Designing an antibody Fv against citrate lyase acyl carrier protein

The target was a bacterial citrate lyase acyl carrier protein: MEERRITKIAKAGSVESNDILIMMSPGEGSLEVEIESVVYKQFGDSIRKVILDTLAEEGIKDAKVIAKDKGALDFTIRARVKTCIKRGIENEL

The starting binder was an antibody Fv: VH: QVQLVQSGAEVKKPGASVKVSCKASGYTKTLRTAHWVRQAPGQGLEWMGRIKKDQGDTKYAPRLQDRVTMTRDTSTSTVYMELSSLRSEDTAVYYCARALGTDGGTMAVWGQGTTVTVSS VL: DVVMTQSPLSLPVTLGQPASISCKSSQSELDLFLFLGLNWFQQRPGQSPRRLIYKAKKKDSGVPDRFSGSGSGTDFTLKISRVEAEDVGVYYCMQYLNGEYTFGQGTRLEIK

This is the structural model for those sequences.
């Protein structure tokens, strides 16, 4: 699986209840994930794992990722991350 | 521990090119993106560009894009910056600085600087 | 293009007194990325720059406790609680945003 690169700032999702807003920017040579969640103490590790697993499956090793979670289910988190990656890789034409 | 050692001072005429090297030693596996930053006498820091470790992707400051080239040699842990069509305004100290993969930040380790003097 | 504006550009301080250096980003709508990409560097006379702070407030190893960084929105501050003679030098903020790196003009800290 070839490594893919985030080349521009992108976002997917929303800050509405039961959703997660994923934002990505080009990285500085490593993968950084920052999470804000209303349920962080209870579910922060599982949210982080879903984000990291999805990034790994999509071949992303170098990005800055910010997640603003309002109680999203795992499948929503995965969908938003995948959409954000697609938007962050696309050329501006 | 990691150290960045740059090549020695250079004196050039206008129109020439200069190539500065920056060799990493010590625990180099933690090093990531390399940056070049210059500082003209009495002036502030100016970012010139960066080259990423793995695939060698480059991005240059727009003001310098036509004249700067950055390359790397992963086998020797060395990065290079070449600036062409030199002018007197390019007289500066040229620094390399590298990110560490362990802290998620940038420009954590700096070289000693290389003085380039362009005189007519 | 991002512009980083530092103030003051020259900062004379009495030994033992606090110092505060401001850095403001011209870019507004990406506040959390601005914060995570904000760095402070110290350059002592005749030396290479040294990173003091990254991600706006995280101190590098070996940086004395008297240094602190803060910020919100587009405004960032480096504070020195009690200035010592070794703090003389030029302080630069730098913003990483969207693949680009931008230094402020520098603030020269001097002992008066």
């Amino acid at each position: 699986m070839e490594e893919r690169r985030i080349t521009k700032i992108a976002k997917a999702g929303s800050v509405e209840s039961n959703d997660i807003l994923i934002m990505m920017s080009p990285g500085e040579g490593s993968l950084e994930v920052e999470i804000e969640s209303v349920v962080y103490k209870q579910f922060g590790d599982s949210i982080r794992k879903v984000i990291l697993d999805t990034l790994a499956e999509e071949g992303i090793k170098d990005a800055k990722v910010i997640a603003k979670d309002k109680g999203a289910l795992d499948f929503t988190i995965r969908a938003r991350v995948k959409t954000c990656i697609k938007r962050g890789i696309e050329n501006e034409l | 521990q990691v150290q960045l050692v740059q090549s020695g001072a250079e004196v050039k005429k206008p129109g020439a090119s200069v190539k500065v090297s920056c060799k990493a030693s010590g625990y180099t596996k933690t090093l990531r993106t390399a940056h070049w930053v210059r500082q003209a006498p009495g002036q502030g820091l100016e970012w010139m560009g960066r080259i990423k470790k793995d695939q060698g992707d480059t991005k240059y400051a727009p003001r310098l894009q036509d004249r700067v080239t950055m390359t790397r040699d992963t086998s020797t842990s060395t990065v290079y910056m070449e600036l062409s069509s030199l002018r007197s305004e390019d007289t500066a100290v040229y620094y390399c600085a590298r990110a560490l993969g362990t802290d998620g930040g940038t420009m954590a380790v700096w070289g000693q600087g290389t003085t380039v003097t362009v005189s007519s | 293009d991002v512009v980083m504006t530092q103030s003051p550009l020259s900062l004379p301080v009495t030994l033992g007194q606090p110092a505060s250096i401001s850095c403001k980003s011209s870019q507004s709508e990406l506040d959390l990325f601005l914060f995570l990409g904000l760095n402070w560097f110290q350059q002592r006379p005749g030396q290479s720059p040294r990173r003091l702070i990254y991600k706006a407030k995280k101190k590098d190893s070996g940086v004395p406790d008297r240094f602190s960084g803060s910020g919100s929105g587009t405004d960032f501050t480096l504070k020195i609680s009690r200035v010592e003679a070794e703090d003389v030098g030029v302080y630069y903020c730098m913003q990483y945003l969207n693949g680009e790196y931008t230094f402020g003009q520098g603030t020269r800290l001097e002992i008066k």

The site combined target strands carrying Met23 to Ser25, Glu32, Glu34, Glu36, Lys64 and Ile66 with loops carrying Arg5, Ile9 and Pro26 to Gly29. Binder residues are marked VH or VL and numbered sequentially along each chain; unmarked residues belong to the target. All structures and effects on binding are a prediction model's presumably reasonable guesses, and none was measured.

The first candidate, VL L32Q + Y96L, ranked far lower than the starting design, which served as the baseline. VL Leu32 had rested against Ile66, while VL Tyr96 had hydrogen-bonded to the Pro26 backbone and touched Glu28 and Lys64. The mutant could not be placed reliably on the target, and either mutation might have been responsible.

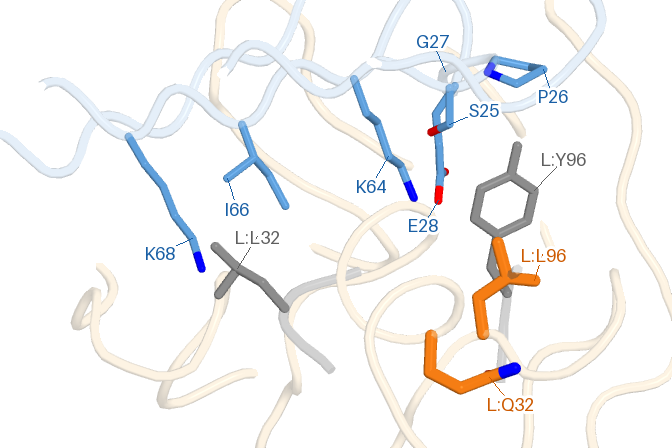
VL L32Q + Y96L near target Pro26, Glu28, Lys64 and Ile66, with old side chains gray, new ones orange and target residues blue. Dashes in these pictures mark polar contacts in a single prediction; the description keeps to bonds found in a majority of the models.

VH T33K + G105N underperformed severely in silico. VH Thr33 had hydrogen-bonded to the Glu28 backbone, and VH Gly105 had just brushed Glu32. A long lysine may have fitted poorly where the short threonine met the target loop, but the mutant's placement was too uncertain to show this or to separate the two mutations. The starting design remained the baseline.

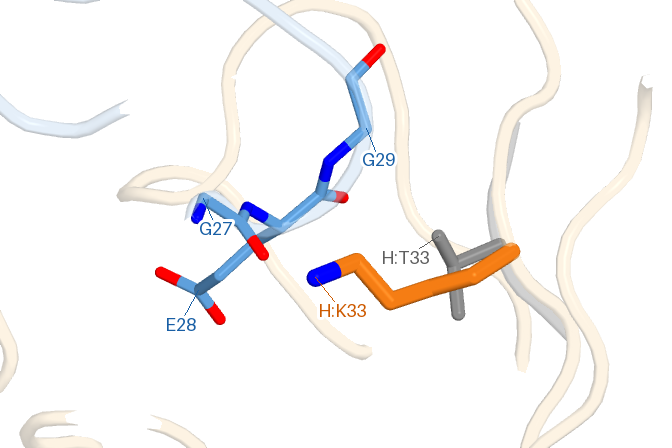
VH T33K overlaid on the baseline pose, beside target Gly27, Glu28 and Gly29.

VL L30Y was expected to enhance affinity. Like the leucine before it, the tyrosine lay against Ile9, and VL Phe33 now reached Ile9 too. The larger ring may have helped the loop close around this hydrophobic side chain. This candidate became the baseline.

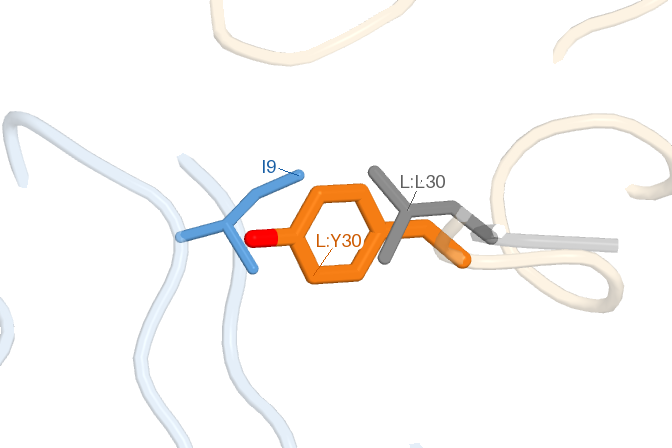
VL L30Y beside target Ile9.

With VL L32R + L36Y, the modelled interface improved. VL Arg32 kept the leucine's contacts with Ile66 and Lys68 and added a salt bridge to Glu36. VL Tyr36 preserved the packing against Glu34 and Ile66, and also touched and hydrogen-bonded to Glu36. Both thus offered that acid a polar partner without giving up packing, which plausibly explained their joint gain. Both were carried forward.

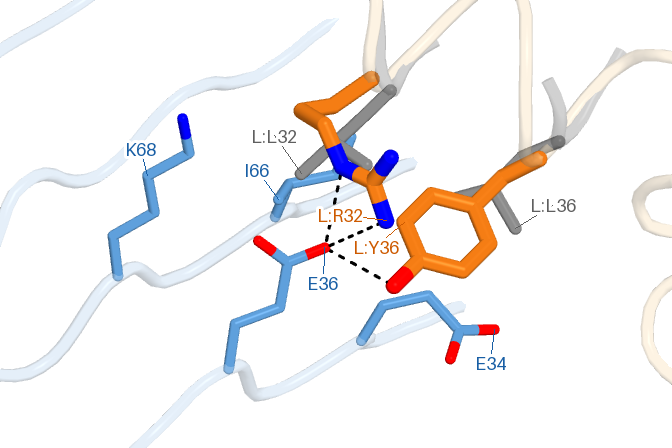
VL L32R + L36Y with target Glu34, Glu36, Ile66 and Lys68.

VL G99Q left the ranking essentially unchanged. The glycine had made no consistent contact, whereas the glutamine touched Pro26, and VH Arg32 gained a hydrogen bond to the Gly29 backbone. These extra contacts brought no evident benefit, so the glycine stayed.

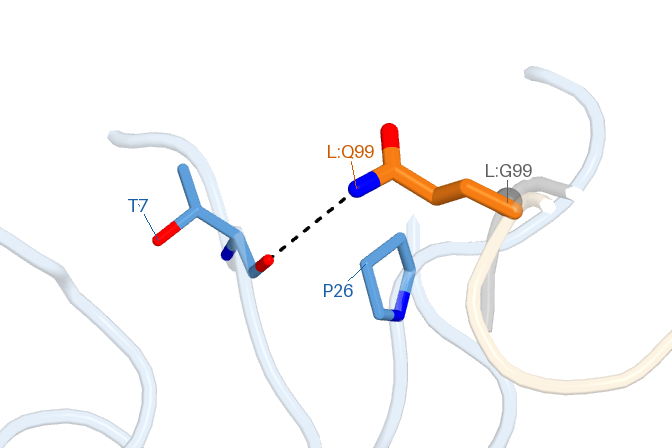
VL G99Q near target Thr7 and Pro26.

VH D57R was expected to reduce affinity. The aspartate had formed a salt bridge with Arg5; the arginine still touched Arg5 but put two positive charges together. Trading attraction for repulsion probably outweighed a new hydrogen bond from VH Arg32 to the Gly29 backbone, and the mutation was dropped.

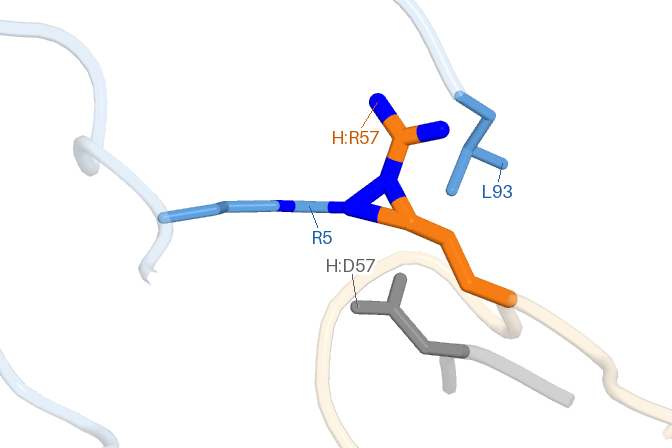
VH D57R with target Arg5 and Leu93.

VH G105K + VL Y96R outperformed the baseline in silico. VH position 105 had no stable target contact before or after. VL Arg96 retained the tyrosine's hydrogen bond to the Pro26 backbone, lay against Glu28 and formed salt bridges with Glu28 and Glu32, at the price of approaching the positive Lys64. The contacts suggested arginine as the main contributor, although it was never tested alone. Both mutations entered the baseline.

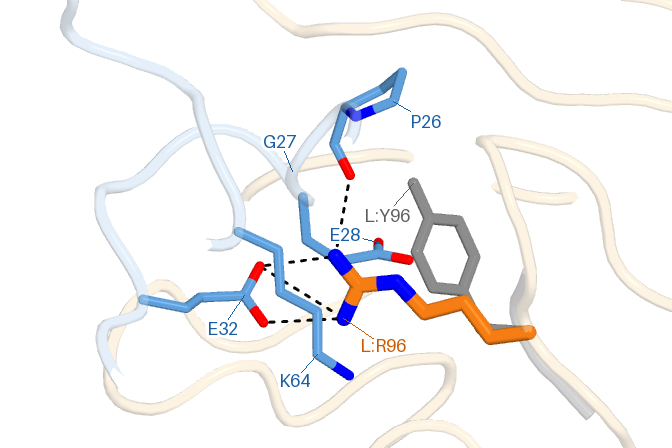
VL Y96R among target Pro26, Glu28, Glu32 and Lys64.

With VH R32W + VL R96N, the modelled interface deteriorated sharply. VH Trp32 touched Gly29, as the arginine had. VL Asn96 made only a hydrogen bond to Glu28, giving up both salt bridges and the bond to Pro26, while VH Thr33 and VH His35 also lost contacts with Glu28. A looser hold on that glutamate was a likely cause, and neither mutation was kept.

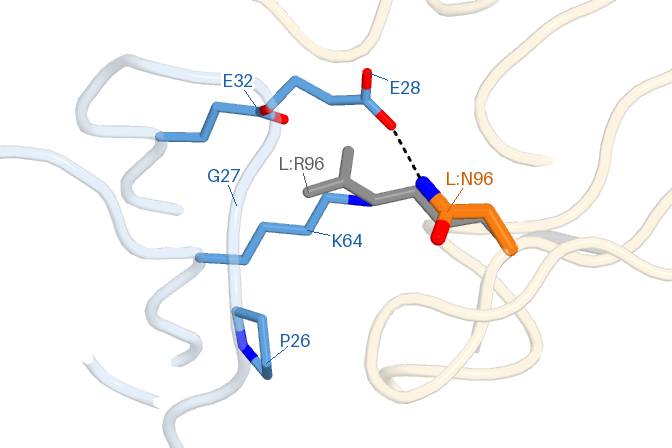
VL R96N among target Pro26, Glu28, Glu32 and Lys64.

VH T33H + VL N98M ranked far lower and was discarded. VH His33 still touched Glu28 and bonded to its backbone, but the threonine's additional backbone-to-backbone bond disappeared. VL Met98 touched Ile9 and Pro26, lacking the asparagine's contact with Lys8 and hydrogen bond to the Ile9 backbone. VH His35 and VH Lys52 also lost hydrogen bonds, suggesting a wider disturbance of the polar network.

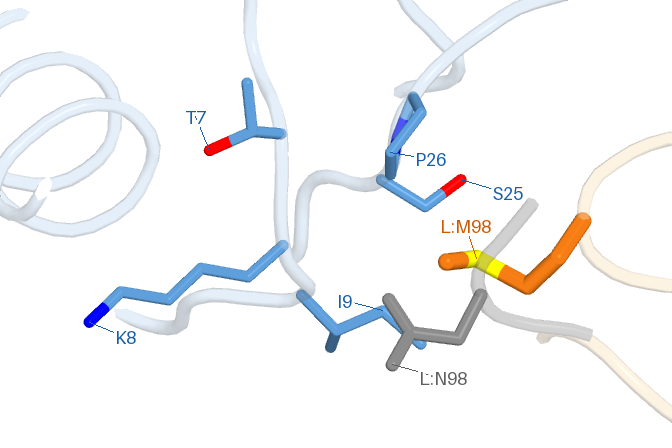
VL N98M near target Lys8, Ile9 and Pro26.

VL Y30L + F33L was expected to reduce affinity greatly. VL Phe33 had nestled among Ile9, Met23, Met24, Ser25, Lys64 and Ile66, of which leucine reached only the isoleucines. VL Leu30 still touched Ile9 but undid an earlier gain, so the loss could not be assigned wholly to the missing phenyl ring. The baseline stood.

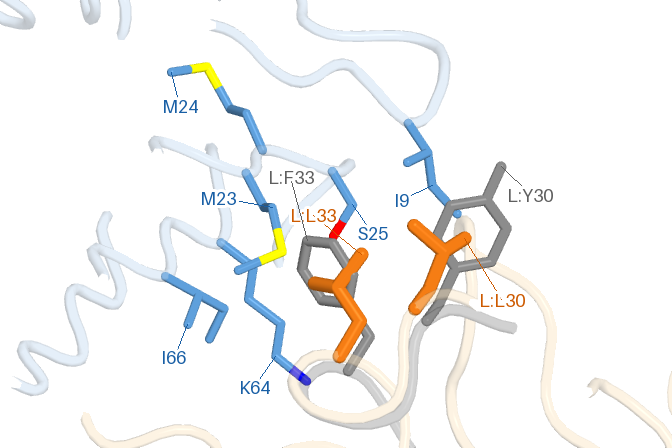
VL Y30L + F33L with target Ile9, Met23 to Ser25, Lys64 and Ile66.

VL F33L + Y36R underperformed heavily in silico and was set aside. VL Leu33 kept only Ile9, Met23 and Ile66 as partners. VL Arg36 formed salt bridges with Glu34 and Glu36 in place of the tyrosine's packing and hydrogen bond at Glu36, and VL Arg96 lost its bond to Pro26. The new charge pairs apparently could not make up for these losses.

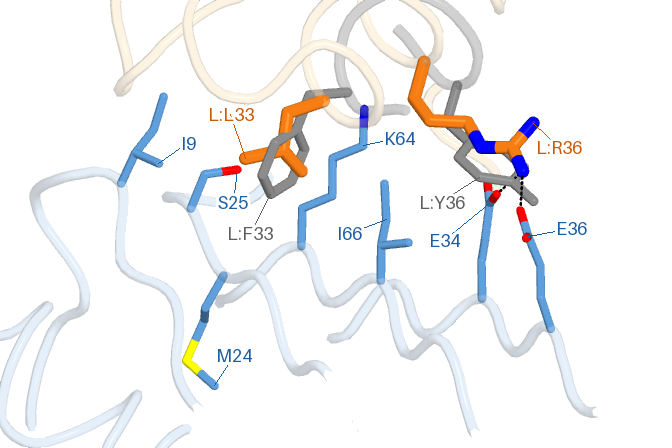
VL F33L + Y36R with target Ile9, Glu34, Glu36, Lys64 and Ile66.

VL F33Q alone ranked far lower and was rejected. No dependable binding pose emerged, so its contacts were unknown. A flexible, polar amide was presumably a poor substitute for a flat ring on the largely hydrophobic patch around Ile9, Met23 and Ile66.

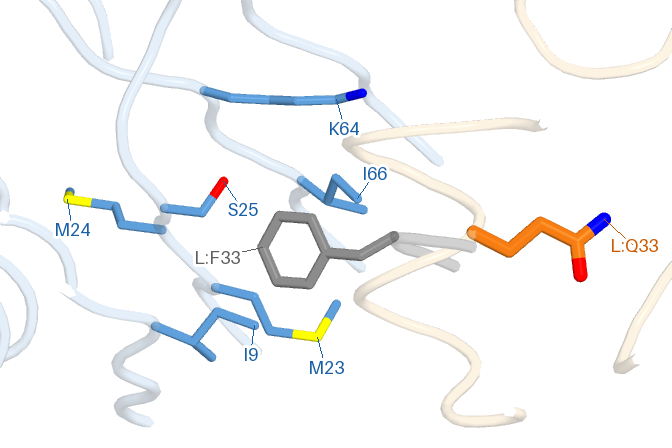
VL F33Q superimposed on the baseline pose, with target Ile9, Met23 to Ser25, Lys64 and Ile66.

With VL Y101K, the modelled interface deteriorated. The tyrosine had both leaned on Glu28 and hydrogen-bonded to it, whereas lysine offered only a salt bridge. The ring's fit seemed to matter more here than an added charge, and the tyrosine remained.

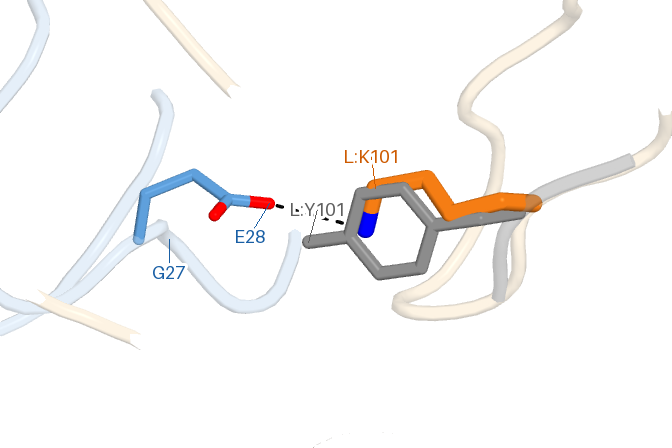
VL Y101K beside target Gly27 and Glu28.

VH T33S + G104K was expected to reduce affinity substantially. VH Lys104 packed against Glu32, which the glycine had only grazed. VH Ser33 kept some contact with Glu28 but lost the backbone-to-backbone bond, and VH Thr106 no longer packed there. The threonine's methyl group may have helped set the local geometry, though the lysine could also have been at fault. Neither was retained.

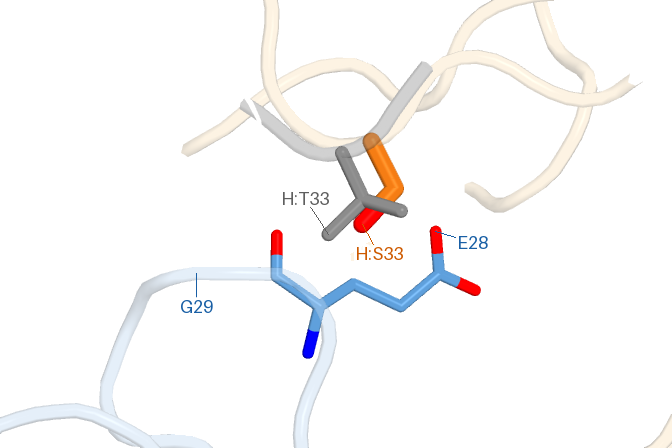
VH T33S beside target Glu28 and Gly29.

VL F33Y + Y101H ranked lower and was not adopted. VL Tyr33 kept Met23 and Ile66 but exchanged the phenylalanine's other partners for Lys11 and Lys68, perhaps shifting to accommodate its hydroxyl. VL His101 preserved a hydrogen bond to Glu28 without the tyrosine's packing, and VL Arg96 lost its bond to Pro26.

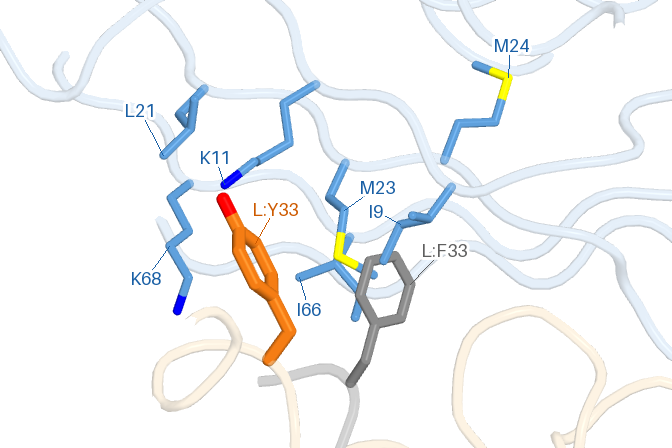
VL F33Y with target Ile9, Lys11, Met23, Ile66 and Lys68.

VH T33Y + T106K underperformed by a wide margin in silico, leaving the baseline in place. Both threonines had packed against Glu28 and hydrogen-bonded to it. The mutant had no trustworthy pose, so crowding by the larger side chains was only a possible explanation.

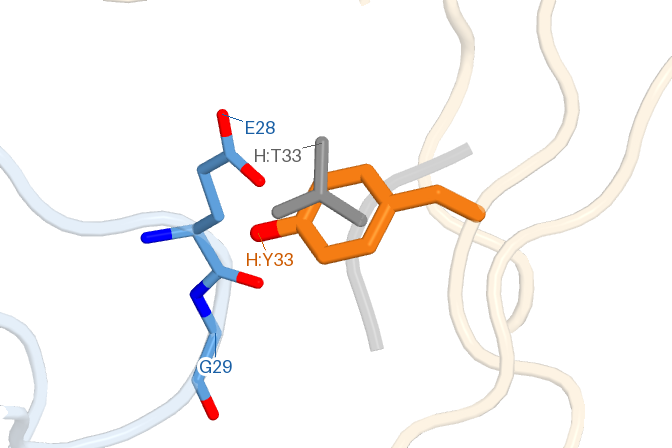
VH T33Y beside target Glu28 and Gly29.

The best design carried VH G105K with VL L30Y + L32R + L36Y + Y96R. It ranked far higher than the start, and its interface was predicted with confidence.

Its sequence was: VH: QVQLVQSGAEVKKPGASVKVSCKASGYTKTLRTAHWVRQAPGQGLEWMGRIKKDQGDTKYAPRLQDRVTMTRDTSTSTVYMELSSLRSEDTAVYYCARALGTDGKTMAVWGQGTTVTVSS VL: DVVMTQSPLSLPVTLGQPASISCKSSQSEYDRFLFYGLNWFQQRPGQSPRRLIYKAKKKDSGVPDRFSGSGSGTDFTLKISRVEAEDVGVYYCMQRLNGEYTFGQGTRLEIK

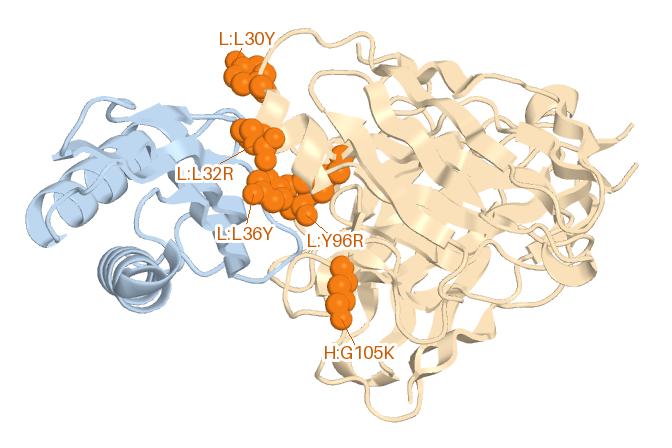
The whole final complex, with the target pale blue, the binder pale orange and side chains that differ from the start as orange spheres.

The predictions favored a binder that held two neighboring features. On the hydrophobic patch of Ile9, Met23 and Ile66, they preferred phenylalanine at VL 33 and tyrosine at VL 30, with VL Arg32 and VL Tyr36 together adding polar bonds to Glu36. Around Glu28, they favored VL Arg96 for salt bridges, VL Tyr101 for packing with a hydrogen bond, and the small, polar VH Thr33 and VH Thr106, although of these only VL 101 was varied alone. An acid at VH 57 suited Arg5.

The predictions disfavored replacing VL Phe33, putting a positive charge opposite Arg5, and every pair of mutations that altered VH Thr33. New salt bridges tended to accompany higher predicted affinity when existing packing and hydrogen bonds survived, and lower predicted affinity when these were sacrificed.